Side-chain replacements in a minibinder against a Rop-like protein from Pseudomonas salomonii

The binder covered a mostly helical surface of the Rop-like protein from Pseudomonas salomonii, where aromatic and aliphatic side chains lay among polar and charged ones. All structures and binding effects described here were computed, and none was measured.

Target sequence: MRYNNTHTTMMACRQLAMEQNQKLFNEANALSKSAFELLEHPDFDSEMFDEYLRLRGKAEALFHEAIEHLCF

Starting binder sequence: LYEQFNKFLKEQEEKLDEIVKKLEEADAGEIESVLEEAKKLNRESQAGFDKIMEENKDADEADKQIVQYELNKFLVRIADLIIISYMKKAANQ

Predicted starting complex, target first:
């Protein structure tokens, strides 16, 4: 029986899943940072508000997906 | 990590609550000052969190991701305050 081979494969899959989750957090953080930069702009207007909502929405979706993976 | 982060977050939430109250009581001449206080709180909160993460860089990765998620929820509250401040400023012009 080759149980060690199966165990090694499962450990590699878990490492890849955690790396993928970190990529989701990294992307969400970048989107959130870009959204906050719009809020800092002294000439904040309705076009910037629309873009803020778009970036914020994408970041929230990615954060939500990533945190669901941790709560298994 | 969690004890340090939770103490930090509680302190920042208290500052946010103070600014919210200032906005509720602000007249037209005070709204710009409240807006700048909210922007300053955002920058200070992100800087303080970065320091916590550096001091805890060896912490478990899942734990670090959880506190990052919790920080984002708090930062959204600051964003909402900034947006409301912009709306009140526009309504008084």
């Amino acid at each position: 029986m080759r149980y060690n081979n199966t165990h090694t494969t499962m450990m590699a899959c878990r490492q890849l899943a955690m790396e993928q989750n970190q990529k989701l957090f990294n992307e969400a953080n970048a989107l959130s940072k870009s959204a906050f930069e719009l809020l800092e702009h002294p000439d904040f207007d309705s076009e910037m508000f629309d873009e803020y909502l778009r970036l914020r929405g994408k970041a929230e979706a990615l954060f939500h997906e990533a945190i669901e993976h941790l709560c298994f | 990590l969690y004890e340090q982060f939770n103490k930090f977050l509680k302190e920042q939430e208290e500052k946010l609550d103070e600014i919210v109250k200032k906005l509720e009581e602000a007249d037209a001449g005070e709204i710009e000052s409240v807006l700048e206080e909210a922007k300053k709180l955002n920058r200070e909160s992100q800087a303080g969190f970065d320091k916590i993460m550096e001091e805890n860089k060896d912490a478990d990765e899942a734990d670090k991701q959880i506190v990052q998620y919790e920080l984002n929820k708090f930062l959204v509250r600051i964003a909402d305050l900034i947006i409301i401040s912009y709306m009140k400023k526009a309504a008084n012009q």

The 93-residue binder rested its third helix along this surface, from the target's N21, Q22 and F25, past F63 and F36, to L39 and a loop bearing H41 and F44. Its second helix reached the target's F36 and E40. Each step altered the current lead, the best design up to that point, and was compared with it.

The first step changed N to M at position 72 and L to F at position 75, third-helix residues that lay against the target's F63 and F36, respectively. The pair amounted to a predicted downgrade in binding. Both larger side chains met the same rings as before, while binder Q68 lost its packing against target N29. The added bulk apparently found nothing new to engage.

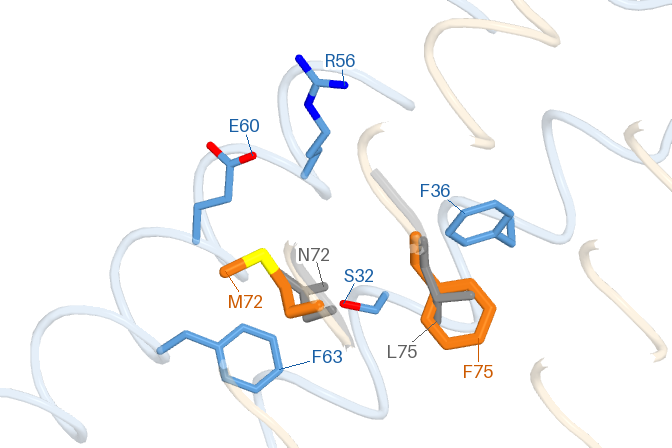
N to M at position 72 and L to F at position 75 near target S32, F36 and F63, with old side chains gray, new ones orange and target residues blue. Throughout, dashed lines are the polar contacts of just the one model drawn; the text goes by what most predictions agree on, which may be fewer bonds.

The next step combined N to H at position 72, beside target F63, with Y to M at position 86, where tyrosine touched target F44 and hydrogen-bonded to the backbone of L39 and H41. Predicted binding came out weaker than for the current lead. H72 added a hydrogen bond to target S32, but M86 kept only the F44 contact, and binder I82 left target L39. Losing the backbone bonds may have outweighed the gain.

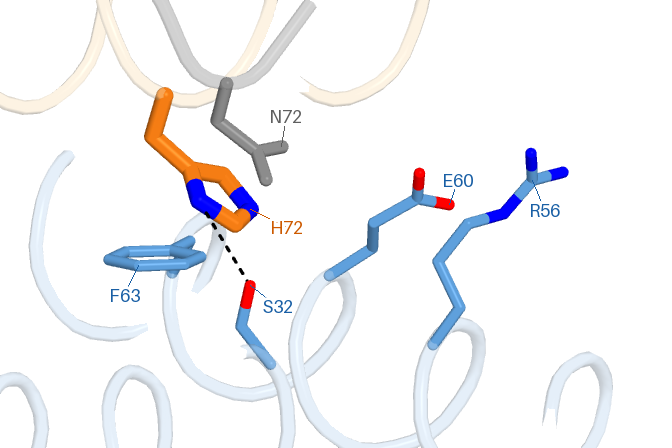
N to H at position 72, with target S32, R56, E60 and F63.

N to Q at position 42, a second-helix site against target F36, was then paired with Q to N at position 93, the binder's last residue, which had no lasting target contact. The modeled complex suggested essentially unchanged binding, and the lead was retained. Q42 still met F36 and N93 stayed free, as suited such conservative replacements. Small contact gains and losses elsewhere seemed to cancel.

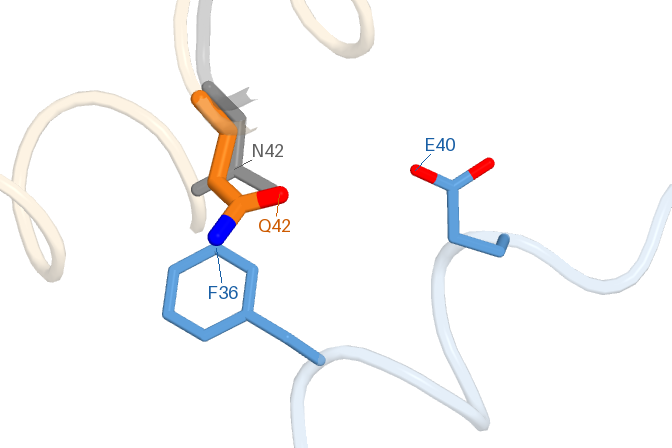
N to Q at position 42, with target F36 and E40.

Q to D at position 65 and Q to E at position 68 followed. Both third-helix glutamines touched target F25; Q65 also hydrogen-bonded to target N21 and Q22, and Q68 to N29. The binder was predicted to hold the target less firmly. D65 lost its hydrogen bonds, and E68 kept N29 but left F25. Carboxylates cannot donate hydrogen bonds as amides do, and probably suited this uncharged patch poorly.

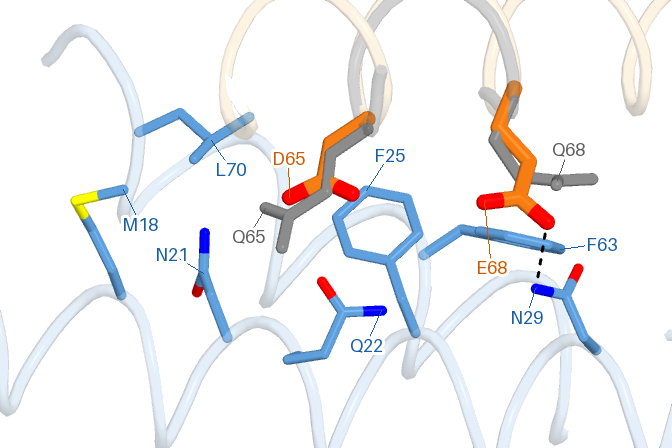
Q to D at position 65 and Q to E at position 68, with target N21, Q22, F25 and N29.

Another step made Q to T at position 65, the partner of target N21, Q22 and F25, and V to Q at position 76, a third-helix site that only grazed target R56 and E60. Computed binding deteriorated. Q76 gained packing and a hydrogen bond with R56. T65 kept N21 and F25 and touched target L70, but lost Q22, plausibly because threonine was too short to span both target amides.

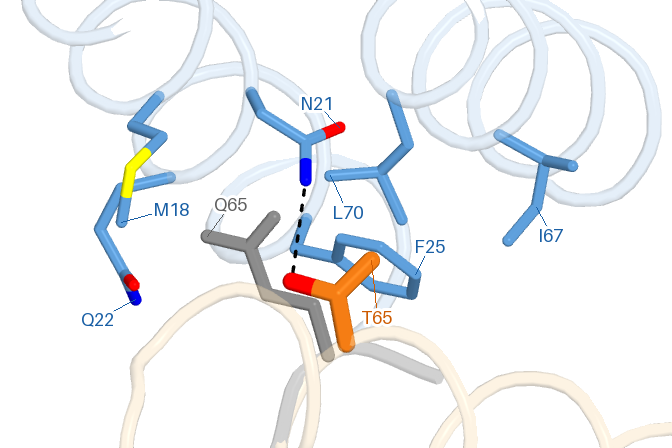
Q to T at position 65, with target N21, Q22, F25 and L70.

A to G at position 62 came with Y to L at position 69, both in the third helix. The alanine brushed target M18 and L70, and the tyrosine sat among target F25, F63 and I67. This was a downgrade in predicted binding. L69 kept those partners, G62 only skimmed M18, and binder Q68 lost its hydrogen bond to target N29. The missing ring or glycine's poor helix propensity could have been responsible.

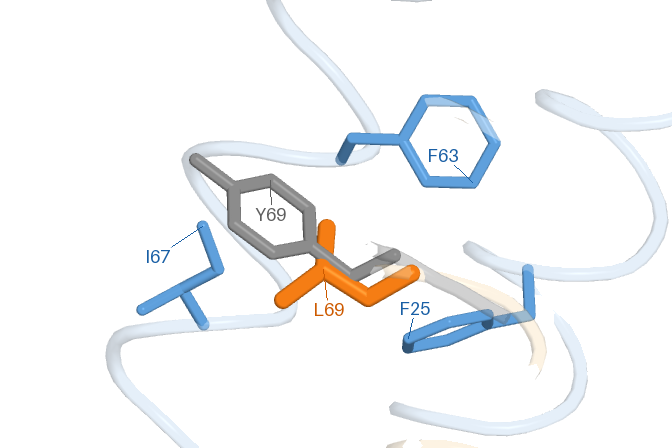
Y to L at position 69, with target F25, F63 and I67.

Next came N to R at position 42, against target F36, and Y to H at position 86, which touched target F44 and bonded to the L39 and H41 backbone. Predicted binding came out stronger, and this design became the current lead. R42 kept F36 and added a salt bridge to target E40, whose backbone also gained a hydrogen bond from binder K39. H86 retained F44 and the L39 bond. The new charge pair was a plausible cause, although neither replacement was tested alone.

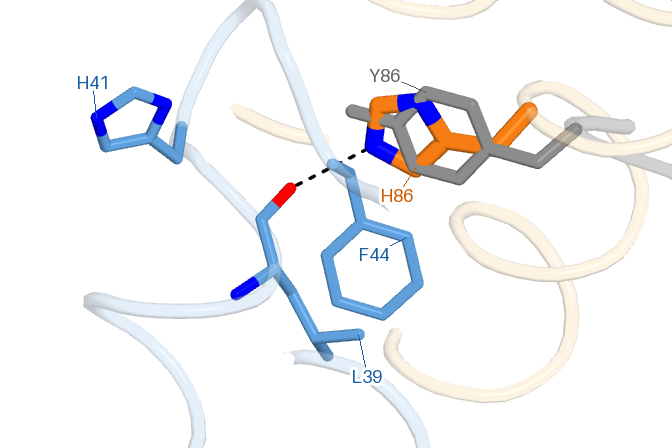
Y to H at position 86, with target L39, H41 and F44.

That lead received A to L at position 62, marginally in touch with target M18 and L70, and N to V at position 72, beside target F63. The modeled complex suggested much looser binding. L62 nevertheless settled against target R14 and L70, and V72 still met F63, so the contacts did not explain the large decline.

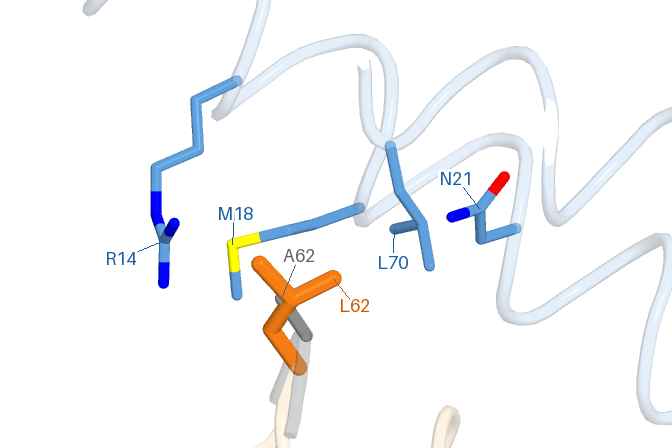
A to L at position 62, with target R14, M18, N21 and L70.

R to Q at position 42 was combined with D to P at position 80, in the third helix. The arginine touched target F36 and formed a salt bridge with E40, and the aspartate formed one with target R56. In the prediction, the binder held the target less firmly. Q42 kept F36 but offered E40 only a hydrogen bond, and P80 had no persistent contact. The lost charge pairs probably mattered, and proline may also have distorted the helix.

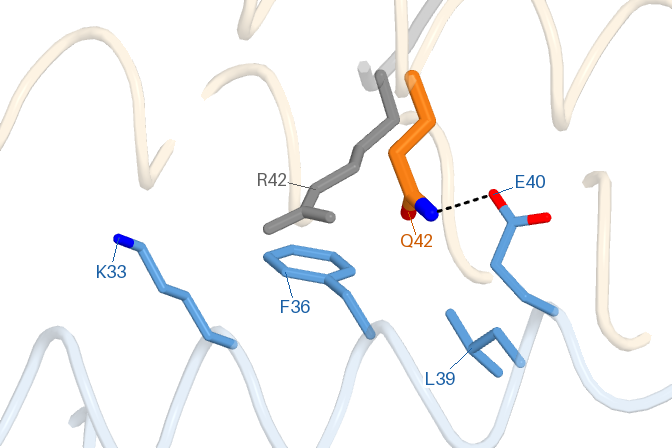
R to Q at position 42, with target K33, F36, L39 and E40.

The following step made R to W at position 42, the partner of target F36 and E40, and Y to V at position 69, where tyrosine met target F25, F63 and I67 and, in this lead, hydrogen-bonded to H64. Computed binding declined. W42 kept only F36, V69 lost F63 and H64, and binder L75 and A79 left F36 as I82 reached it. Tryptophan could not supply the charge, and valine was probably too small.

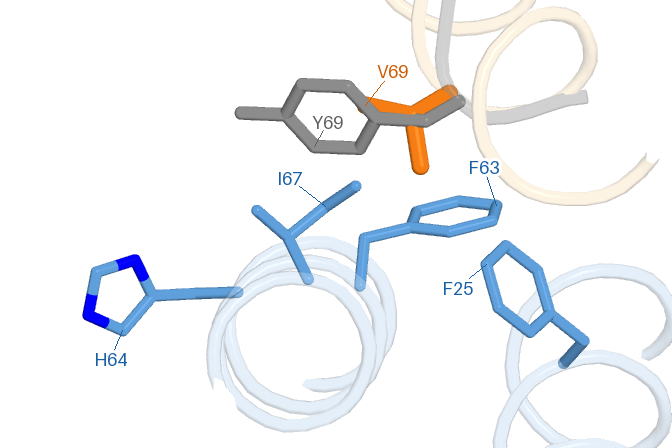
Y to V at position 69, with target F25, F63, H64 and I67.

K to H at position 39 was tried with Y to I at position 69. The second-helix lysine lay along target E40 and bonded to its backbone, while the tyrosine engaged target F25, F63, H64 and I67. The result was a predicted downgrade. H39 touched target L39 and E40 without the hydrogen bond, and I69, like valine, missed F63 and H64. Both new side chains appeared to lack the necessary reach.

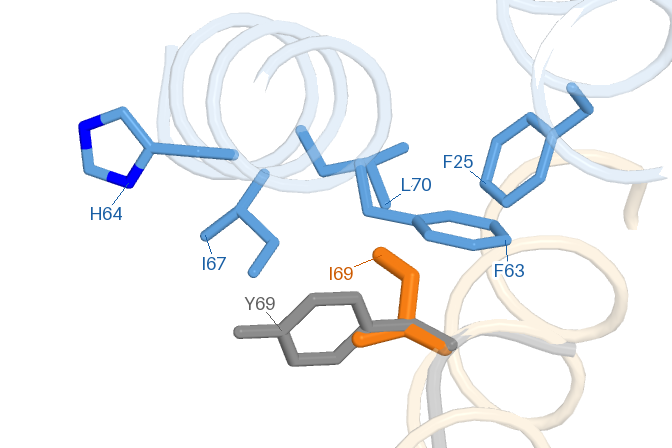
Y to I at position 69, with target F25, F63, H64 and I67.

Q to N at position 68 was then joined by V to N at position 76. In this lead the glutamine rested on target F25 and N29 without a hydrogen bond, and the valine scarcely reached target R56 and E60. Predicted binding came out stronger, and both replacements were carried forward. N68 kept F25 and hydrogen-bonded to N29, while N76 lay against R56 and hydrogen-bonded to E60. Short amides seemed well matched to these polar partners, though their separate contributions were unresolved.

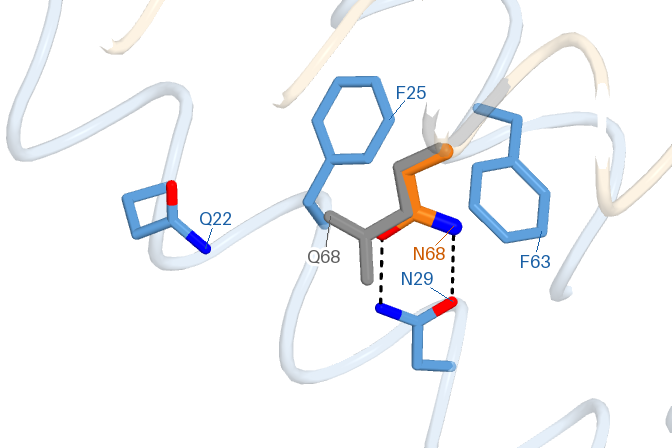
Q to N at position 68, with target Q22, F25, N29 and F63.

N to F at position 72, beside target F63, came next with I to M at position 83, a third-helix residue nestled among target L39, F49 and Y52. The modeled complex suggested looser binding. M83 kept the same partners and F72 spread over target S32, A59, E60 and F63, but binder N76 lost its hydrogen bond to E60. The ring may have crowded that polar pairing.

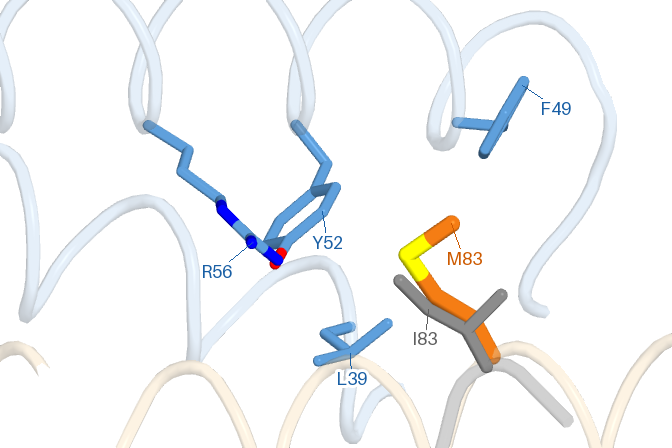
I to M at position 83, with target L39, F49, Y52 and R56.

A further step made Y to H at position 69, among target F25, F63 and I67, and L to V at position 75, against target F36. The binder was expected to hold the target less firmly. Both residues kept their partners, leaving no clear explanation in the contacts, although smaller side chains might have covered these hydrophobic surfaces less fully.

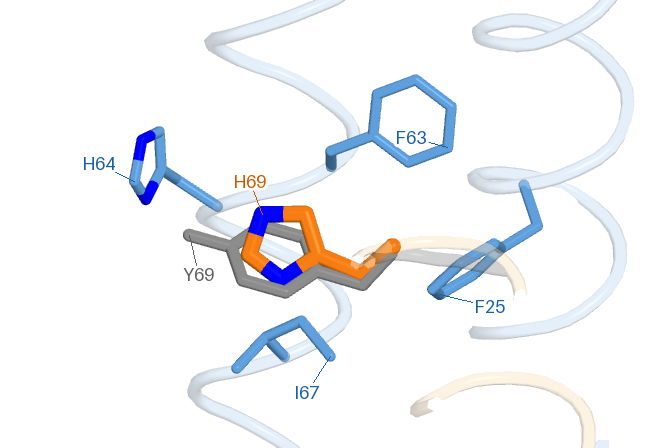
Y to H at position 69, with target F25, F63, H64 and I67.

E to L at position 61 was paired with E to N at position 70, both in the third helix. The first glutamate only grazed target M18 and Q22, and the second had no stable target contact. Computed binding improved, and the design became the current lead. L61 fitted against M18 and Q22, binder Q65 gained packing with target N21, and N70 remained uninvolved. Leucine likely suited the methionine better than a carboxylate did, though an indirect effect of N70 could not be excluded.

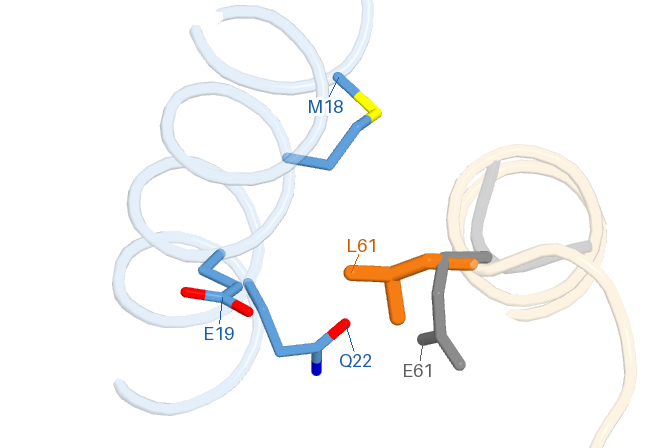
E to L at position 61, with target M18, E19 and Q22.

L to H at position 61, against target M18 and Q22, was then tried with Q to N at position 65. The glutamine touched target N21, Q22 and F25 and hydrogen-bonded to N21, Q22 and the M18 backbone. The pair was a large downgrade in predicted binding. H61 made only glancing contact, N65 kept only F25, and binder N68 and Y69 both left that ring. The shorter amide presumably could not sustain the hydrogen-bond network, and this whole end of the interface seemed to loosen.

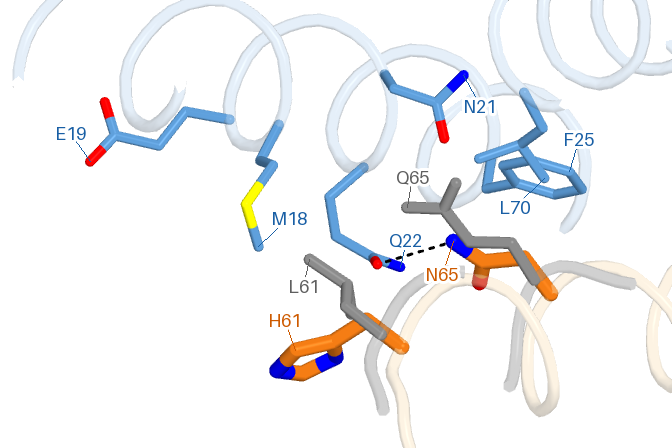
Q to N at position 65 and L to H at position 61, with target M18, N21, Q22 and F25.

Y to F at position 69, among target F25, F63 and I67, was combined with A to V at position 79, a third-helix residue facing target F36. Predicted binding came out weaker. F69 kept its partners and also touched target H64, while V79 met target L39 and Y52 instead of F36. Binder L75 also left F36 as R43 and I82 reached it, and the salt bridge to target E40 passed from binder R42 to R43. Valine's bulk may have shifted the helix, but the missing tyrosine hydroxyl could also have counted.

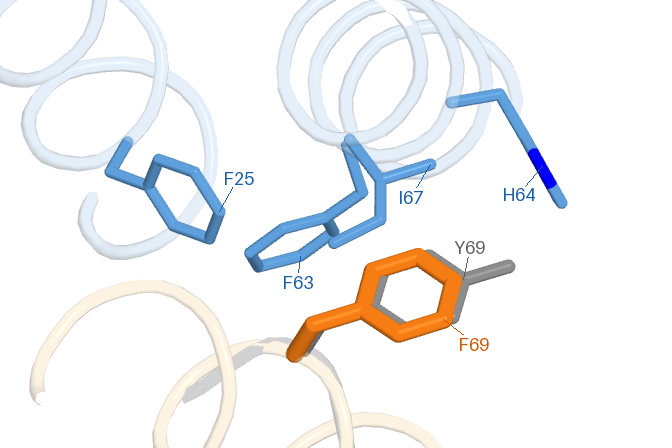
Y to F at position 69, with target F25, F63, H64 and I67.

The best design overall carried R42, L61, N68, N70, N76 and H86. Its interface was modeled with confidence, and its predicted binding was far better than that of the starting binder.

Final binder sequence: LYEQFNKFLKEQEEKLDEIVKKLEEADAGEIESVLEEAKKLRRESQAGFDKIMEENKDADLADKQIVNYNLNKFLNRIADLIIISHMKKAANQ

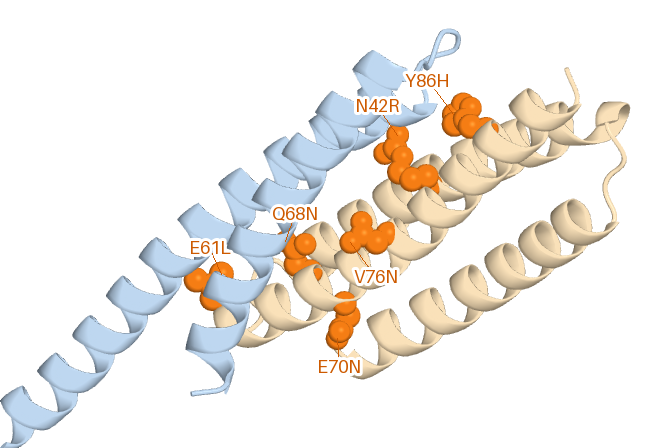
The final complex, with the target pale blue, the binder pale orange and side chains that differ from the start shown as orange spheres.

Because replacements came in pairs, the preferences at single positions remained inferences. At one end of the binder's third helix, the predictions favored leucine at 61 against target M18, a long amide at 65 for target N21 and Q22, and tyrosine at 69 among target F25, F63 and I67. Along the middle they favored asparagines at 68, 72 and 76, facing target N29, F63 and E60, respectively, and aspartate at 80 opposite target R56. Farther on, binder L75 and A79 covered target F36, I82 and I83 covered target L39, and position 86 suited a ring able to touch target F44 and hydrogen-bond to the nearby backbone. In the second helix, long basic side chains at 39 and 42 suited target E40.

The predictions disfavored designs that shortened binder Q65, replaced Y69 or N72, enlarged A79, gave up the salt bridges, or put glycine or proline into the third helix. Extra hydrophobic bulk was no dependable route to better predicted binding, whereas the favored designs added well-matched contacts while preserving most of the existing polar ones.